# A minibinder against a Mesorhizobium thermonuclease family protein

The binder covers a surface made mostly of loops, where exposed hydrophobic side chains lie among polar groups and open backbone. The target is a thermonuclease family protein from an unclassified Mesorhizobium, possibly a single domain of it, and the binder has 76 residues. Nothing here is measured in a lab: every structure and every outcome is a computed prediction.

Target sequence: MASLPSSWKKGRLVVPPPKPQAAIEPFDGKLFIQPVDDLRVGNRKIVLCGVAFTKPQSLRAIVTDAARRDYQGLALTCRPVGMGTPCDGNVATKFGDAIVVKCLTSDGADLAAKVAENGILCGQPAQAGSTYRSCLSGS

Starting binder: SEELVEKAVKLVKKYRDYGPDLNNFYNALQRYKNGANLSKDQLKYFIKLAKKVAKYFEGEERKLIKKIVKFLKSLQ

Predicted structure:
């Protein structure tokens, strides 16, 4: 199979439309916060779609301690999602060896919303619009 | 380098529906642009992905993505 159509030669890019992809199964597990920007659920590394750690690295330990106090060991159901905009696809996308997910607590609350509301992680408008609180000044 | 990342975002936005590599690169650029910290593994992934995306372009667009590769390597 050719890796590129000929229309790509002059700085134009043409690829076939994406084919439907198999649904990726949700998974359960307990949250393990290694530091606040290295999360696992069960034995899987995850990235919560729509939020990220954006504070200076000097605050990483303090924020990690706060996050562990509030959320370490929390039982979650996580569904792989794409890193598209918005975070509502059923297409798994990886970021390094982490899978991009949306995770719900046992009572149905969105973990990303909880951690953004508390300022532990910060909303990423490119991925989730205004769904999650950003950490920008005046917002 | 903020300007460089913004130029790359604008370029790749046009093509993010063309395949998973381009969409993933667009989202990684946006995540970085919005201040997300990257782990060592995530940065290695981003560099590898940028190199792959550069091969989909020629001319000035390829040069732009290669400048992104050099920038990301400087963060290691």
């Amino acid at each position: 199979m050719a890796s590129l159509p000929s229309s790509w030669k002059k700085g134009r890019l043409v690829v076939p439309p994406p084919k439907p992809q198999a649904a990726i199964e949700p998974f359960d597990g307990k949250l393990f916060i290694q530091p606040v920007d290295d999360l696992r659920v069960g034995n899987r590394k995850i990235v919560l779609c729509g939020v990220a750690f954006t504070k200076p690295q000097s605050l990483r330990a303090i924020v990690t301690d706060a996050a562990r106090r509030d959320y370490q060991g929390l039982a979650l159901t996580c569904r792989p999602v794409g890193m598209g905009t918005p975070c509502d696809g059923n297409v798994a996308t990886k970021f390094g060896d982490a899978i991009v997910v949306k995770c719900l607590t046992s009572d149905g609350a969105d973990l990303a919303a909880k951690v953004a509301e508390n300022g532990i992680l910060c909303g990423q408008p490119a991925q989730a619009g205004s769904t999650y609180r950003s950490c920008l000044s005046g917002s | 380098s903020e300007e460089l990342v913004e130029k790359a975002v604008k370029l790749v936005k046009k093509y993010r529906d063309y395949g998973p590599d381009l969409n993933n690169f667009y989202n990684a650029l946006q995540r970085y642009k919005n201040g997300a910290n990257l782990s060592k593994d995530q940065l290695k992934y981003f560099i590898k992905l940028a190199k792959k995306v550069a091969k989909y372009f020629e001319g000035e667009e390829r040069k732009l993505i290669k400048k992104i590769v050099k920038f990301l390597k400087s963060l290691q």

Substitutions are always in the binder. Each mutant is made from the running best and compared with it, beginning with the starting design.

## Y15L + R16Q + R31Q + Q42E

This mutant ranks worse, and the model cannot place it reliably. Binder R31 normally hydrogen-bonds to the backbone of target V51 and, like binder Q42, rests against target F95. Glutamine's shorter reach may break that bond, though the helix 1 substitutions could also contribute.

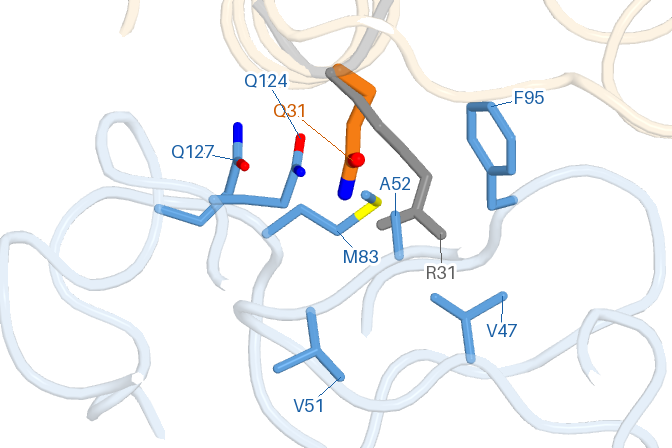
R31Q on the earlier pose near target V51 and F95, with the old side chain gray, the new one orange and target residues blue. The close-ups each come from a single predicted structure, whose polar contacts are dashed; the description keeps to bonds found in a majority of the models.

## N27D + A28E + A36V + E58I

The combination is less likely to bind, by the model, and has no dependable pose. Binder N27 and A28 originally meet target M83 and F95, so acids here plausibly put charge against a greasy surface. The other two positions only graze the target.

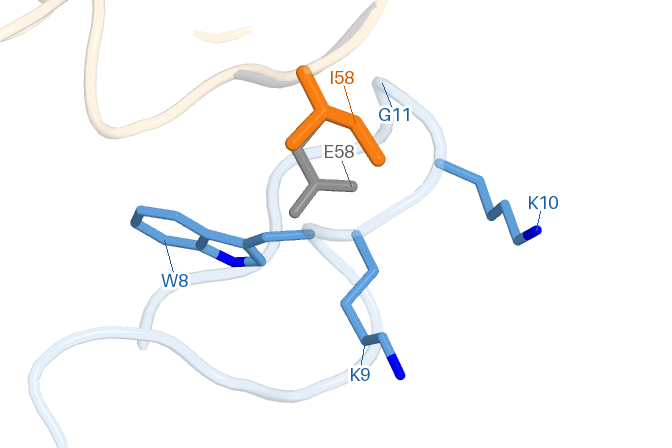
E58I on the earlier pose, near target W8, K9 and G11.

## Y18L + G19Q + G35A + A36R

These substitutions rank worse, leaving the binder's placement uncertain. They remove the ring of binder Y18 from target V15 and replace two loop glycines, which may be needed for tight turns. No single cause can be picked out.

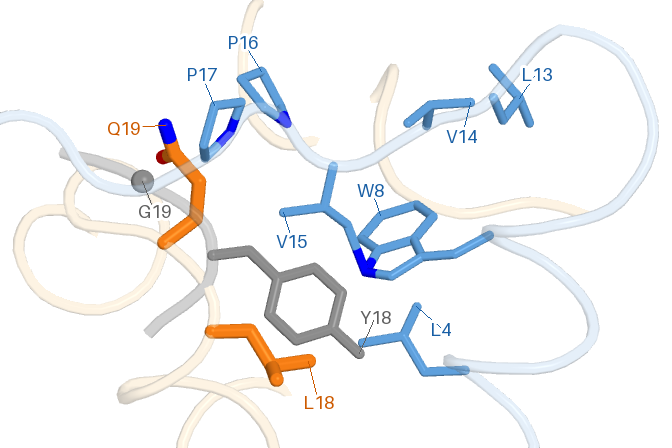
Y18L and G19Q beside target L13, V14 and V15.

## N24Y + L38I + Q42G + E61Q

The model ranks this mutant worse and settles on no pose. Binder L38 and Q42 both lie against target F95. Reshaping one side chain and deleting the other could uncover that ring, and glycine may also weaken helix 3.

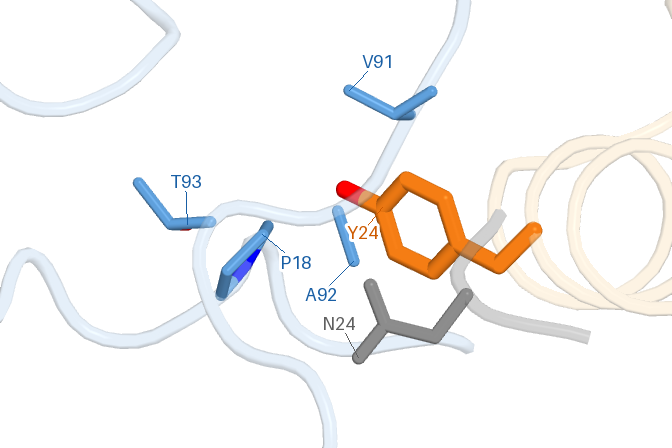
N24Y near target V91, A92 and T93.

## N24Y + R31V

This pair is less likely to bind, by the model, and its position is unresolved. Valine cannot make the hydrogen bond from binder R31 to target V51. The tyrosine replaces a residue that only brushes target T93, and its own effect is not isolated.

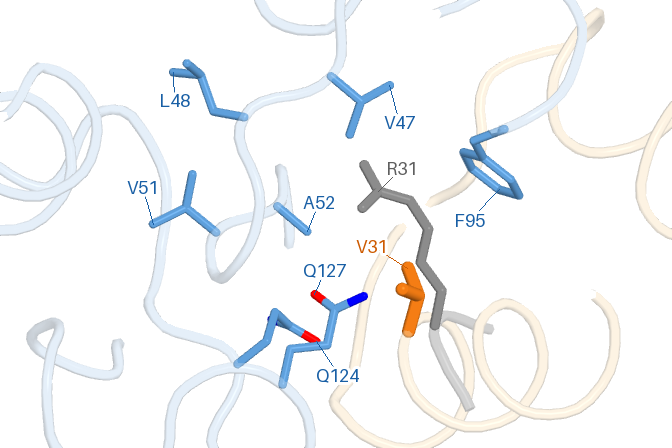
R31V near target V51, F95 and Q127.

## Y18E + Q30A

The pair ranks better and becomes the running best. Binder position 18 trades its contact with target V15 for one with L13, while A30 largely withdraws from target A126. Binder Y56 now lies against target V15 and forms a backbone-to-backbone hydrogen bond with V14, and binder N34 gains a backbone hydrogen bond to target Q124. Removing bulk may let these neighbours settle in, but neither substitution can be credited alone.

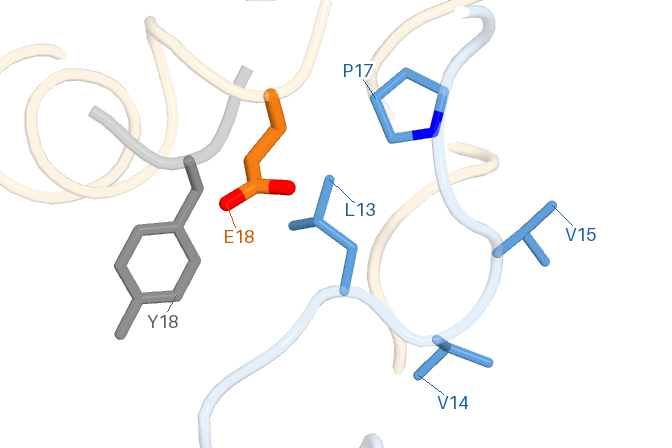
Y18E beside target L13, V14 and V15.

## G35F + E58V

This mutant ranks far worse, with no trustworthy placement. Binder G35 sits at the edge of target F53 and T54, where a phenyl ring could crowd the interface or strain the loop. E58V also alters a side chain that touches target V14.

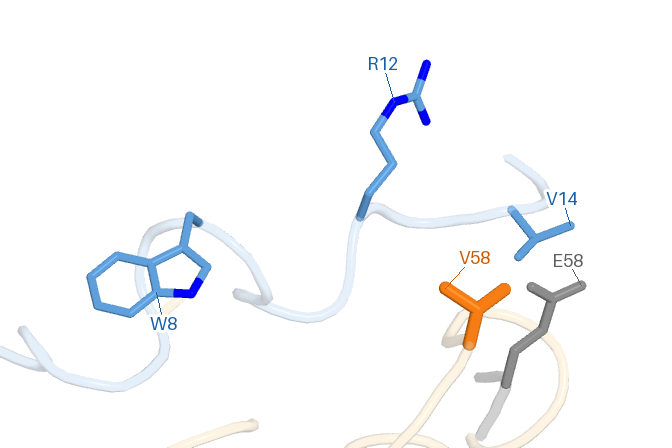
E58V near target W8, R12 and V14.

## N37H

The ranking is essentially unchanged, and the running best stays. Like asparagine, the histidine contacts target F53 and hydrogen-bonds to target Q57 and the K55 backbone, which probably explains the tolerance. It adds contact with target T54, while the backbone bonds from binder 37 to target F53 and binder N34 to target Q124 disappear.

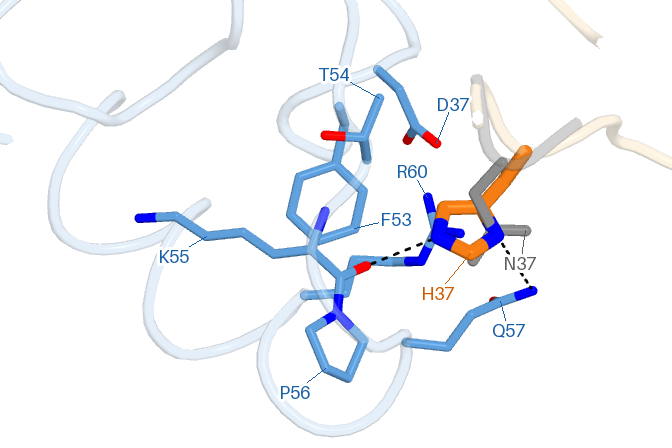
N37H among target F53, T54, K55 and Q57.

## R16D + Y26Q

By the model, this pair is less likely to bind. Binder D16 gains contact with target M83, but Q26 keeps little of the tyrosine's contact there, probably a poor exchange beside a hydrophobic methionine. Binder E18 and Y56 also lose touch with target L13 and V15, and binder N23 loses its hydrogen bond to target T93.

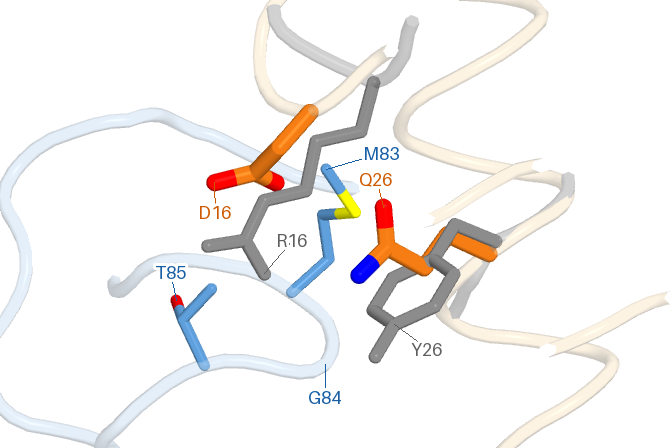
R16D and Y26Q near target M83, G84 and T85.

## R31H

On its own, this substitution ranks far worse, and the model no longer finds a clear pose. In the running best, binder R31 lies against target F95. Histidine is shorter, stiffer and mostly neutral, so the site probably favors arginine's reach or charge, consistent with the earlier glutamine and valine mutants.

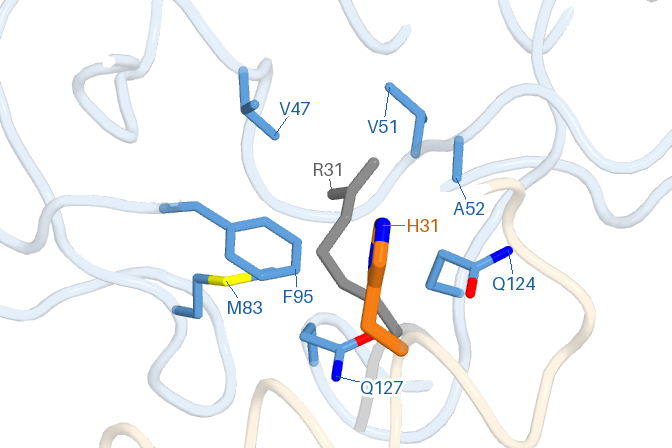
R31H near target V51, M83 and F95.

## Y15L + D21V + Y56L + F57Y

The mutant ranks worse. Binder Y15 and F57 had covered target L13, while binder Y56 met target V14, V15 and P17. None of the new residues holds a steady contact, suggesting that the original rings help secure this hydrophobic stretch. The binder shifts, gaining a hydrogen bond from N37 to the target F53 backbone but losing those to target T93 and K94.

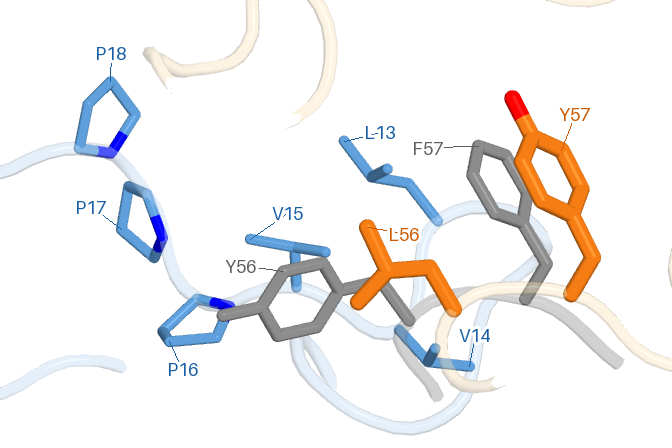
Y56L and F57Y along target L13 to P18.

## A30R + Q42R

With these two arginines the binder is far less likely to bind, by the model, and cannot be positioned with confidence. One restores bulk near target A126, and the other brings charge to the contact with target F95. Either could obstruct the fit.

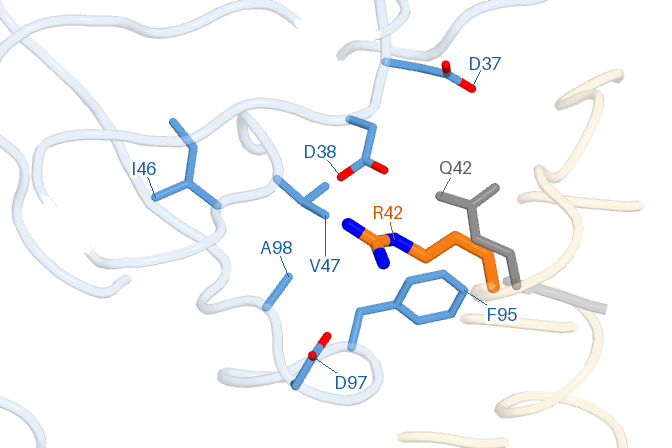
Q42R near target D37, F95 and D97.

## P20L + N37D + Q42F + K55Y

This set ranks far worse and yields no reliable pose. Binder P20 had touched the target's own P20, and binder Q42 target F95. Unlike asparagine or histidine, aspartate at binder 37 cannot donate a side-chain hydrogen bond and may be repelled by target D37, although the blame could be shared.

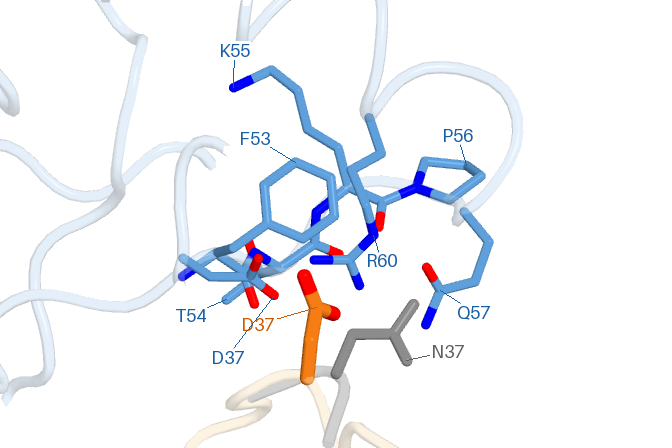
N37D on the earlier pose, near target D37, K55 and Q57.

## I68M

The ranking barely moves, so the substitution is not kept. Neither side chain at this helix 4 position makes lasting contact with the target, which fits the neutral result.

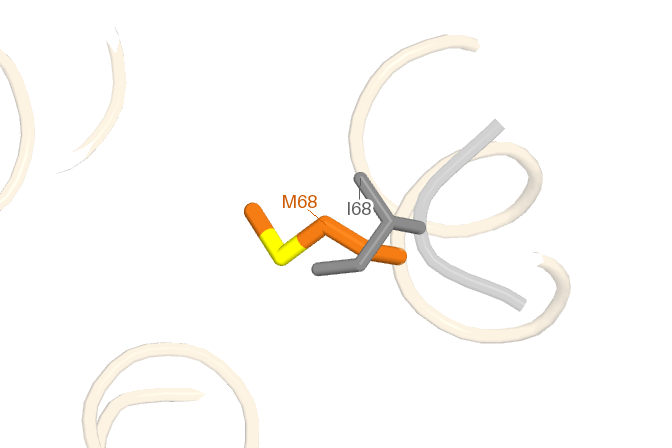
I68M, with no target residue close enough to draw.

## N24F + Y26W + N27T + N34Y

This mutant ranks better and takes over as the running best. Helix 2 reseats: binder F24 leaves target K94 for M83, G84 and T93, and binder W26 moves from target M83 to T85 and A126. Binder T27 hydrogen-bonds to target T85 in place of Q127, which now bonds to binder R31. Binder Y34 keeps contact with target P125 but loses the bond to Q124, and binder E18 and A28 lose their contacts with target L13 and F95. Broader nonpolar coverage around target M83 may explain the gain, though the four substitutions act together.

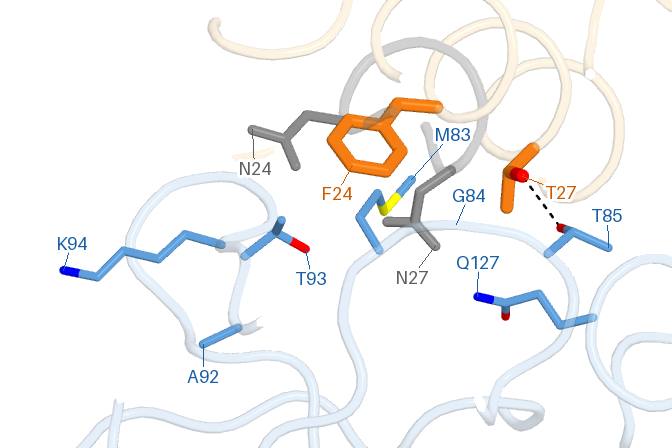
N27T and N24F near target M83, G84, T85 and T93.

## G19S + R31E + F57E + E61S

The model finds this mutant far less likely to bind and gives it no firm position. R31E reverses the charge of the residue bonded to target Q127, and F57E replaces a ring against target L13 with an acid. Both are plausible causes.

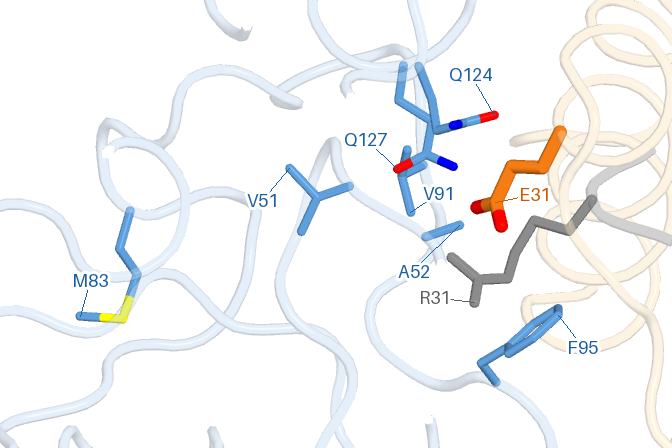
R31E near target M83, F95 and Q127.

## F24W + G35N + N37Y + Q42F

These substitutions rank far worse, and the pose becomes uncertain. All add bulk at or beside the interface. Tryptophan may overfill the space by target M83, while tyrosine may be too long to preserve binder N37's hydrogen bonds around target F53, K55 and Q57.

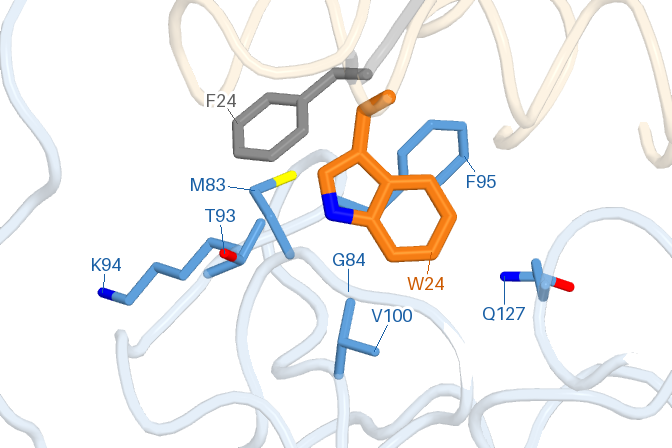
F24W near target M83, G84 and T93.

## Y15I + L22V + Y34A + F57E

The result is a far worse ranking, without a credible placement. Binder Y15 and F57 had contacted target L13, binder L22 target V15, and binder Y34 target P125. Every replacement is smaller, so lost hydrophobic coverage is a reasonable explanation.

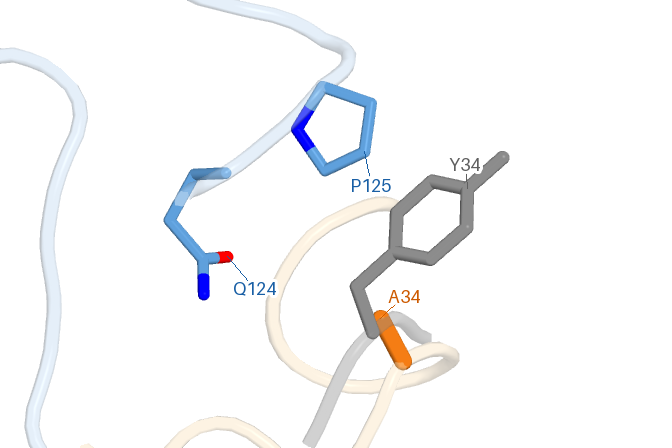
Y34A on the earlier pose, beside target Q124 and P125.

## Y34N

Restoring the original asparagine makes the design more likely to bind, by the model, and it becomes the running best. Binder N34 hydrogen-bonds to target Q124, where tyrosine only leaned on P125, suggesting that a small amide suits this spot. Binder E18, P20 and F24 gain contacts with target L13, V91 and A92 respectively, while binder N37 lets go of target F53. The earlier four-way gain apparently came despite N34Y.

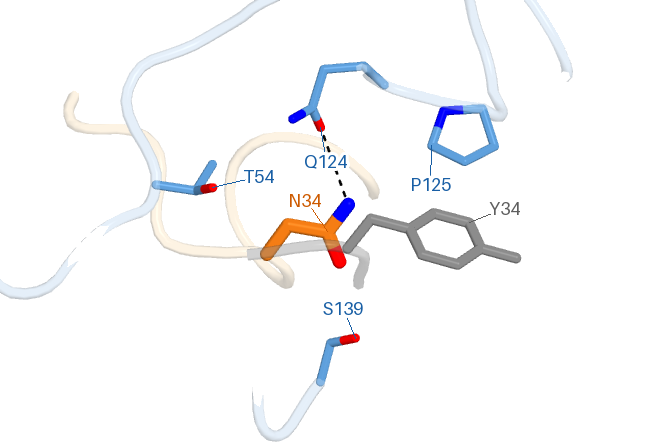
Y34N near target T54, Q124 and P125.

## The final design

The best design overall carries Y18E + N24F + Y26W + N27T + Q30A. It ranks far better than the start, and its predicted interface is confident.

Final binder: SEELVEKAVKLVKKYRDEGPDLNFFWTALARYKNGANLSKDQLKYFIKLAKKVAKYFEGEERKLIKKIVKFLKSLQ

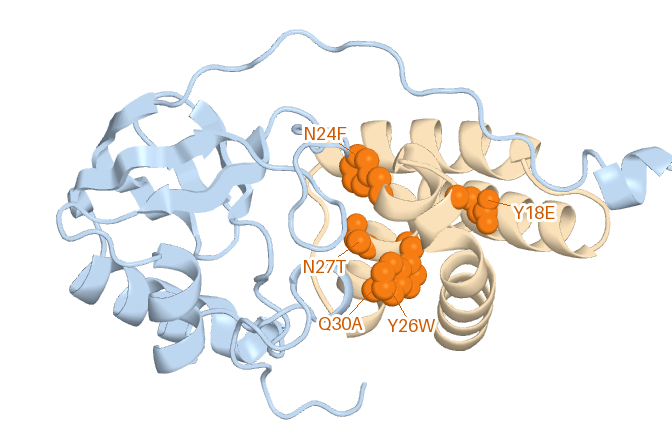
The final complex, with the target pale blue, the binder pale orange and side chains that differ from the start as orange spheres.

## What this target wants from a binder

The predictions favor a helix 2 that combines rings with well-placed polar groups. Binder F24 covers target M83, V91, A92 and F95, W26 meets target A126, and N23 and T27 bond to the backbone of target T85 and M83. The clearest preferences, each tested alone, are arginine over histidine at binder 31, bonding to target V51 and Q127, and asparagine over tyrosine at binder 34, bonding to target Q124. Binder 37 accepts asparagine or histidine near target Q57.

Two hydrophobic areas complete the modelled interface. Binder L38, Q42 and Y45 surround target F95, while the rings of binder Y15, Y56 and F57 cover target L13, V15 and P16, beside a salt bridge from binder E61 to target R12. Binder D41 remains close to the like-charged target D97, an untested possible weakness.

The predictions argue most directly against replacing binder R31. They also disfavor altering Q42, enlarging G35, removing those rings and adding acids against target M83 or F95, though this evidence comes only from combined substitutions.